Interviewer: This site on a Bacteroidota VapC family toxin, from a type II toxin-antitoxin system, sets exposed hydrophobic side chains beside charged ones. How does an 83-residue minibinder cover the first kind while satisfying the second?

The target is: MKHRFYFDTSVFGRVFDTEFEKESIILFEKVNLGQIQCIYSDLTENEISKVPERIRAFFLDLEEDQKQLVKVTPEAFQLAQTYISKNVVGQTSLDDCIHIAVATLSKVDVLVSWNFKHIVNVHRIHGYNSVNLQLGHKILNICSPKEIIGDETYK

The starting binder is: SMAALAMWMDGKAREYLKEKEEEWLPAFEQLVAMFEEAIAAGVYDPEDEFYYYAVEGLAEAFKALGDGEKSEKYDRARRRARR

Designer: All structures and outcomes here are computed predictions, not measurements. On binder helix 1, Trp8 hydrogen-bonds to target Asp42 amid hydrophobic neighbours. Helix 2 covers target Pro74, Phe77 and Leu94, while Glu49 on helix 3 pairs with target Lys50.

Interviewer: Does Leu31Arg+Glu49Lys in the binder compromise binding relative to the start?

Designer: Yes, predicted binding falls. Binder Leu31, on helix 2, rests against target Phe77, so arginine brings charge to a hydrophobic contact. Lys49 could also repel target Lys50. The mutant has no reliable pose, so both explanations are inferences.

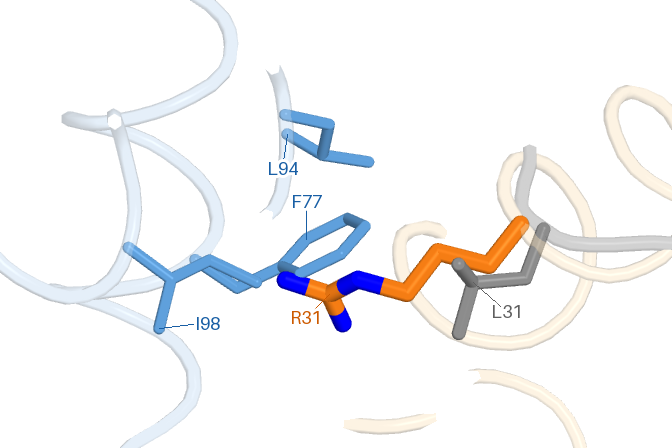
Leu31Arg is overlaid on the earlier pose, with the old side chain gray, the new one orange, and target Phe77, Leu94 and Ile98 blue. Dashes in these pictures mark polar contacts in a single prediction; the text counts only contacts that most of the models share.

Interviewer: Does Glu23Met+Trp24Gly retain, exceed or fall short of the starting binding?

Designer: It falls far short in the prediction, with no dependable placement. On binder helix 2, Glu23 touches target Pro74, and Trp24 spans target Val72, Thr73, Pro74 and Phe77. Removing that broad ring plausibly costs packing, though neither change is isolated.

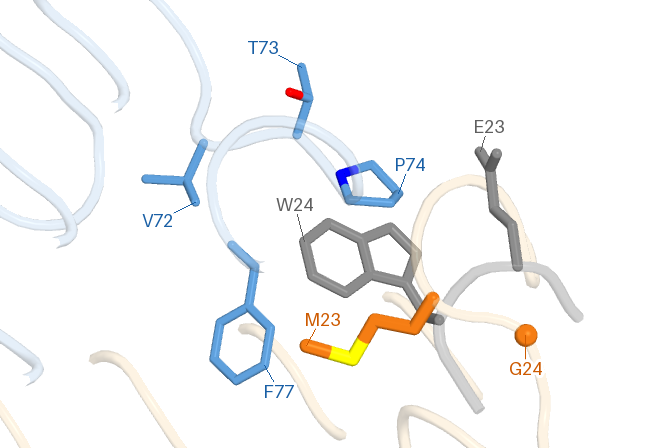
Glu23Met+Trp24Gly is overlaid on the earlier pose beside target Val72, Thr73, Pro74 and Phe77.

Interviewer: How does Ser1Gln+Glu49Leu change binding?

Designer: It sharply erodes predicted binding, leaving the pose uncertain. The backbone of binder Ser1 originally hydrogen-bonds to target Glu47 and Asp95. Glutamine might disturb that fit, and leucine cannot replace the salt bridge to target Lys50.

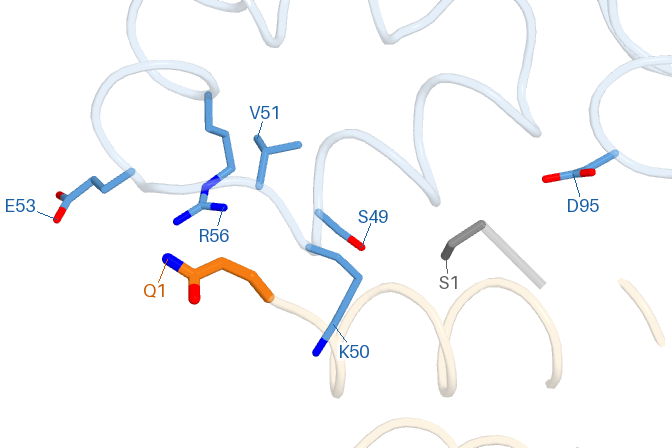
Ser1Gln is overlaid on the earlier pose near target Ser49, Lys50 and Asp95.

Interviewer: How would Ala27Val change engagement with the target?

Designer: It greatly strengthens predicted engagement, giving the best design so far. On binder helix 2, alanine reaches only target Phe77, whereas valine also meets Pro74. Its two extra methyl groups probably fill space between those rings. Elsewhere, binder Ala3 gains contact with target Lys50, and binder Lys12 forms a salt bridge with target Asp42, though it also nears the target's like-charged Lys71. Binder Trp24 loses target Val72.

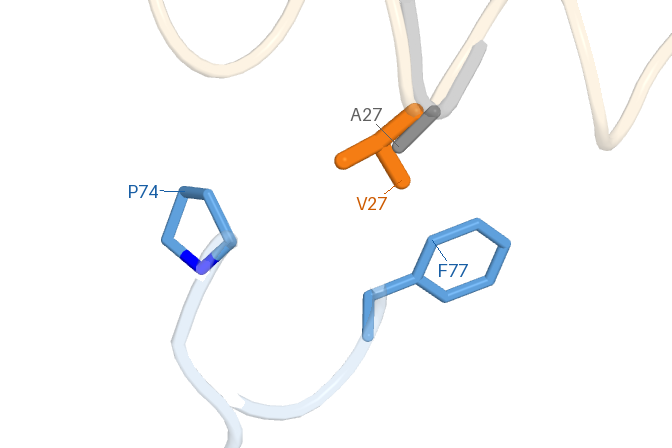
Ala27Val is shown with target Pro74 and Phe77.

Interviewer: With Val27 carried forward, does Trp8Phe+Glu49Leu strengthen or weaken the complex?

Designer: It weakens the modelled complex considerably. Binder Phe8 lacks the ring NH that bonds to target Asp42, and it trades contact with target Phe77 for Asn46. Binder Leu49 gives up the salt bridge, while Ala3 and Ala4 lose packing too. Either change could contribute.

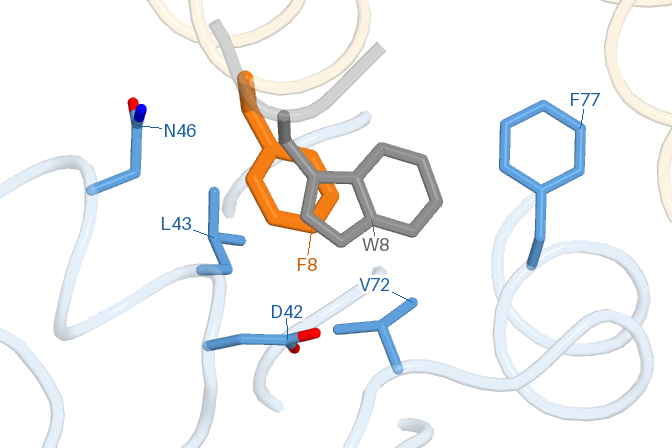
Trp8Phe is shown with target Asp42, Leu43, Asn46, Val72 and Phe77.

Interviewer: Pick the word for binding with Glu23Asp+Val27Arg: stronger or weaker?

Designer: Weaker, by a wide predicted margin, and no trustworthy pose emerges. The binder's shorter Asp23 may not reach target Pro74, and its long, charged Arg27 seems poorly suited to the space valine occupies against target Pro74 and Phe77.

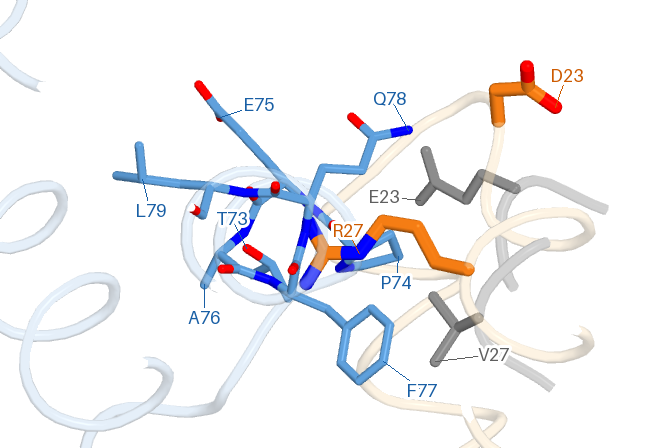
Glu23Asp+Val27Arg is overlaid on the earlier pose near target Thr73, Pro74, Phe77 and Gln78.

Interviewer: Does Trp8Leu compromise binding relative to the best design so far?

Designer: Yes, severely, according to the prediction. Binder Trp8 lies against target Asp42, Leu43, Val72 and Phe77. Leucine offers less surface and no side-chain hydrogen bond, which may matter in this sequence, though the new placement is unresolved.

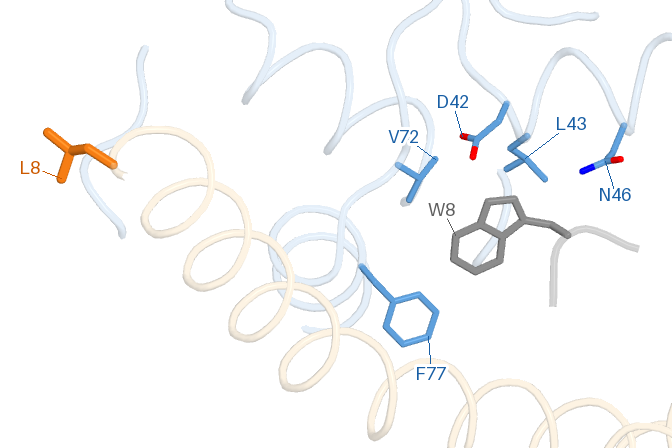
Trp8Leu is overlaid on the earlier pose beside target Asp42, Leu43, Val72 and Phe77.

Interviewer: Does Ser1Ala+Met34Phe retain, exceed or fall short of the best design so far?

Designer: Its computed binding falls far short. Binder Ala1 only grazes target Asp95, losing the backbone hydrogen bond. On helix 2, Phe34 keeps methionine's target partners, Gln91 and Leu94, but binder Ala3 loses target Lys50 and binder Trp8 loses target Phe77. The pair may shift how helix 1 sits.

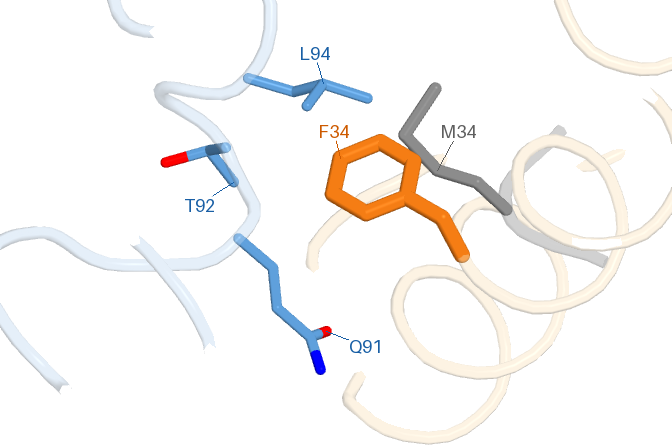
Met34Phe is shown with target Gln91, Thr92 and Leu94.

Interviewer: Briefly, what does Leu5Phe+Met7His do to binding?

Designer: It erodes predicted binding badly. On binder helix 1, Leu5 meets target Leu94, and Met7 lies along target Asn46 and Lys50. Rigid rings may fit less well than these aliphatic chains, but there is no reliable pose to confirm it.

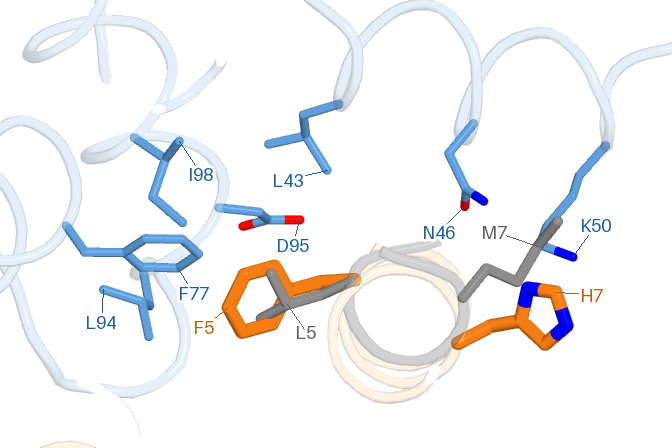
Leu5Phe+Met7His is shown with target Asn46, Lys50, Leu94 and their neighbours.

Interviewer: How would Ser1Thr+Ala4Val change engagement?

Designer: It leaves predicted engagement about the same, and the pair is not kept. Binder Thr1 preserves the backbone bond to target Asp95, and binder Val4 still touches target Asn46 and Glu47. Packing gained by binder Leu5 and Trp24 may offset losses at Ala3 and Met7.

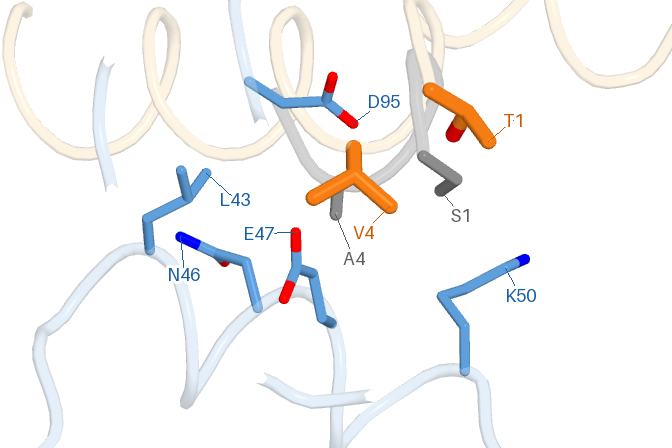
Ser1Thr+Ala4Val is shown with target Leu43, Asn46, Glu47, Lys50 and Asp95.

Interviewer: Does Trp8Phe alone strengthen or weaken the complex?

Designer: It greatly weakens the predicted complex, even with binder Glu49 intact. Phe8 keeps tryptophan's packing partners and adds target Asn46, but loses the hydrogen bond to target Asp42. Binder Met9 and Trp24 gain packing while Ala3 and Ala4 lose theirs, suggesting that helix 1 settles less favorably.

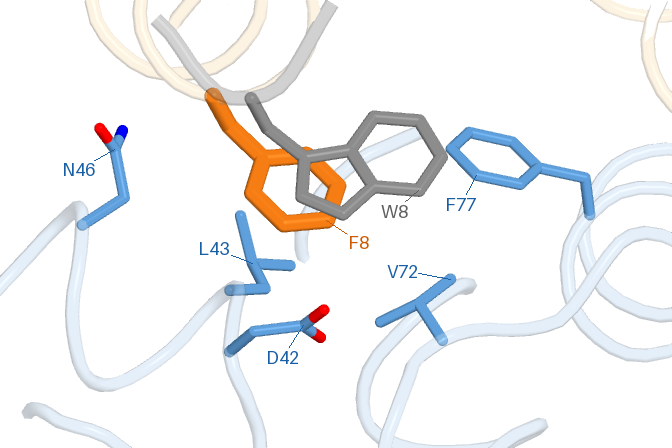
Trp8Phe is shown among target Asp42, Leu43, Asn46, Val72 and Phe77.

Interviewer: Stronger or weaker for Met34Arg+Glu49His?

Designer: Much weaker, as modelled, with no settled pose. Arginine puts a charge where binder Met34 covers target Gln91 and Leu94, and histidine removes the negative partner of target Lys50. Their separate costs are unknown.

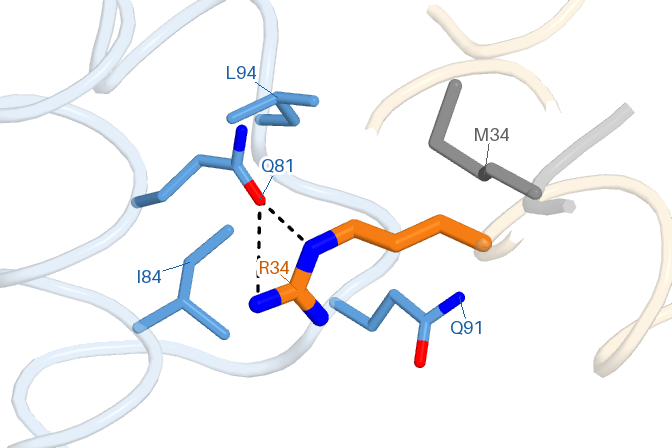
Met34Arg is shown with target Gln81, Ile84, Gln91 and Leu94.

Interviewer: Does Ala3Gln+Glu49Asp compromise binding?

Designer: Yes, predicted binding drops steeply. Binder Ala3 and Glu49 both meet target Lys50. Glutamine might crowd it, while aspartate keeps the charge but shortens the reach. With the pose uncertain, neither idea is established.

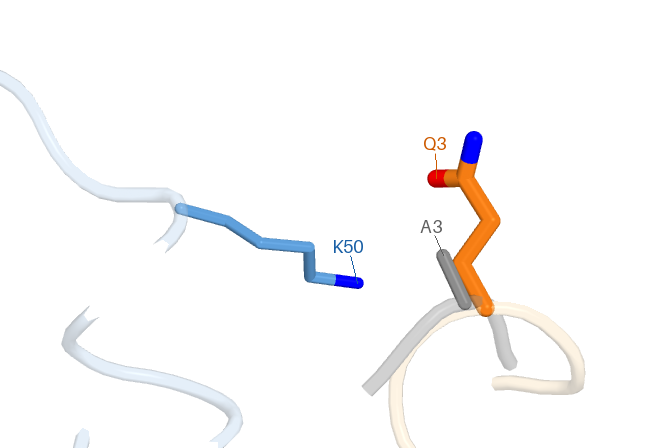
Ala3Gln is shown with target Lys50.

Interviewer: Does Trp24Tyr+Val27Lys retain, exceed or fall short of the best design so far?

Designer: It is predicted to fall far short, and cannot be placed with confidence. Binder Trp24 and Val27 together cover target Thr73, Pro74 and Phe77. A smaller ring and a charged chain probably cover that largely nonpolar patch less well.

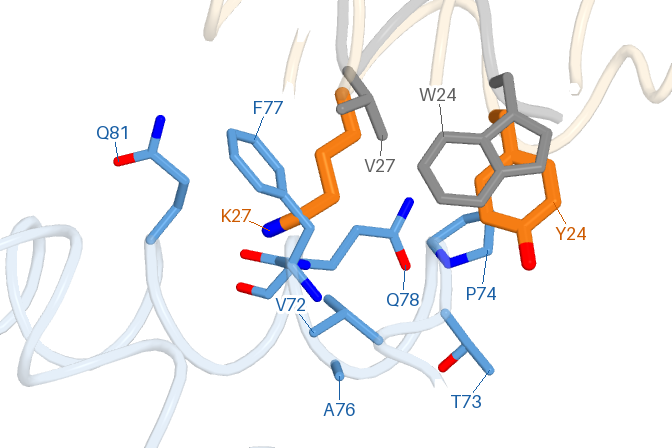
Trp24Tyr+Val27Lys is overlaid on the earlier pose near target Val72, Thr73, Pro74 and Phe77.

Interviewer: How does Trp8Leu+Glu19Thr change binding?

Designer: It boosts predicted binding, and both changes are carried forward. Binder Leu8 touches only target Asp42 and Val72, without tryptophan's hydrogen bond. However, binder Ala4 gains a backbone hydrogen bond to target Asn46. Binder Lys12 now rests on target Val72, bonds to its backbone and is no longer close to target Lys71.

Leu8 alone fares far worse, so Thr19 makes the difference in this setting. Yet position 19, on helix 1, has no steady target contact before or after, so the contacts don't explain how.

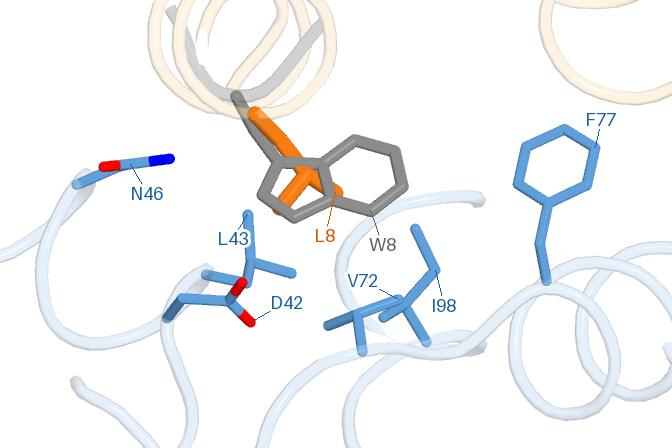
Trp8Leu is shown with target Asp42, Leu43, Asn46, Val72, Phe77 and Ile98.

Interviewer: How would Glu23Asp+Val27Leu change engagement from there?

Designer: It greatly weakens computed engagement, leaving no dependable pose. Binder Leu27 stays hydrophobic but may be too long for the space by target Pro74 and Phe77. Binder Asp23 could equally be responsible, by losing reach to that proline.

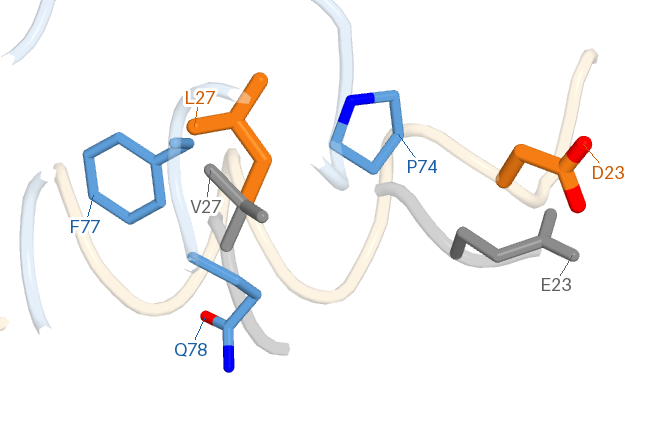
Glu23Asp+Val27Leu is shown with target Pro74, Phe77 and Gln78.

Interviewer: Does Glu29Arg+Phe50Asp strengthen or weaken the complex?

Designer: It strengthens the predicted complex and becomes the best design so far. On binder helix 3, Phe50 makes no lasting target contact, whereas Asp50 joins Glu49 in forming a salt bridge to target Lys50. Position 29, on helix 2, has no steady partner either way. The new bridge is a plausible cause, but the changes are not separated.

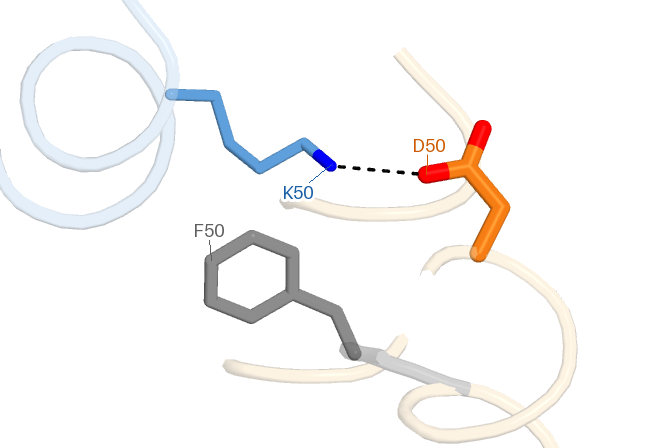
Binder Phe50Asp is shown beside target Lys50, with the old binder overlaid on the new pose.

Interviewer: Stronger or weaker for Leu8Gln?

Designer: Far weaker in the prediction, with the placement in doubt. Binder Leu8 now leans on target Val72, and a polar amide there would probably shed water without enough compensation.

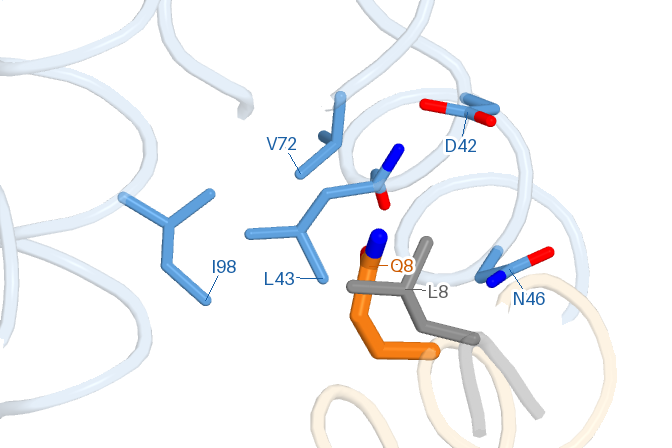
Leu8Gln is overlaid on the earlier pose near target Asp42, Leu43, Asn46, Val72 and Ile98.

Interviewer: Does Ala4Gln+Lys12Val compromise binding?

Designer: Yes, the predicted loss is large, and no clear pose remains. Glutamine may crowd binder Ala4's place against target Asn46 and Glu47. Valine cannot reproduce binder Lys12's salt bridge to target Asp42 or its hydrogen bond to the target's Val72 backbone. Either could account for it.

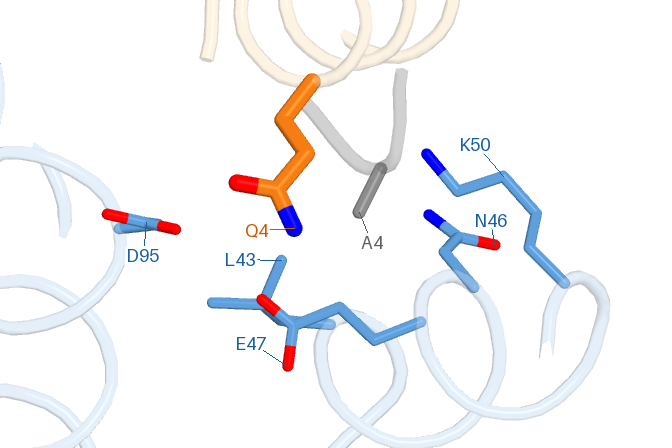
Ala4Gln is shown with target Leu43, Asn46, Glu47, Lys50 and Asp95.

Interviewer: Which design is best overall?

Designer: The one carrying Trp8Leu+Glu19Thr+Ala27Val+Glu29Arg+Phe50Asp. Its predicted binding is far better than the start's, and its interface is modelled with confidence.

Its sequence is: SMAALAMLMDGKAREYLKTKEEEWLPVFRQLVAMFEEAIAAGVYDPEDEDYYYAVEGLAEAFKALGDGEKSEKYDRARRRARR

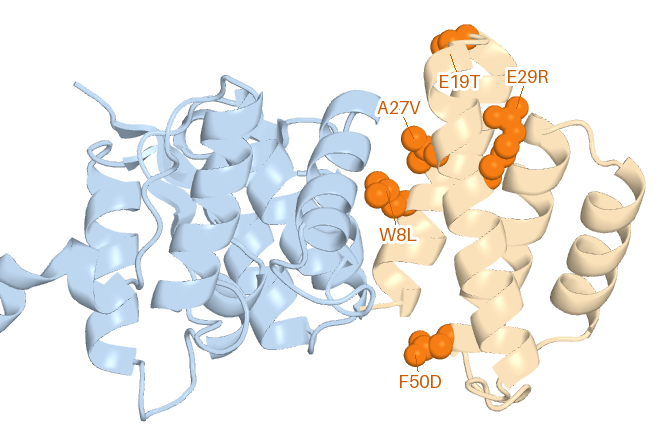
The whole final complex shows the target in pale blue and the binder in pale orange, with side chains that differ from the start as orange spheres.

Interviewer: What does this target want from a binder?

Designer: The predictions favor close hydrophobic cover of target Pro74, Phe77 and Leu94. Compact valine at binder position 27 has the clearest support. Binder Trp24, Leu31, Met34 and Leu5 complete that cover, though evidence for them comes from paired changes.

On binder helix 1, they favor a small residue at 4 and a hydrophobic one at 8, where context matters: tryptophan beats phenylalanine and leucine alongside Glu19, but leucine does well with Thr19. Around this core they favor complementary charges, with binder Lys12 at target Asp42, binder Glu15 at target Lys71, and binder Glu49 and Asp50 at target Lys50.

They argue against glutamine at binder position 8 and, from paired changes, against positive charges at 27, 31 or 34, shrinking Trp24, or replacing Lys12 or Glu49.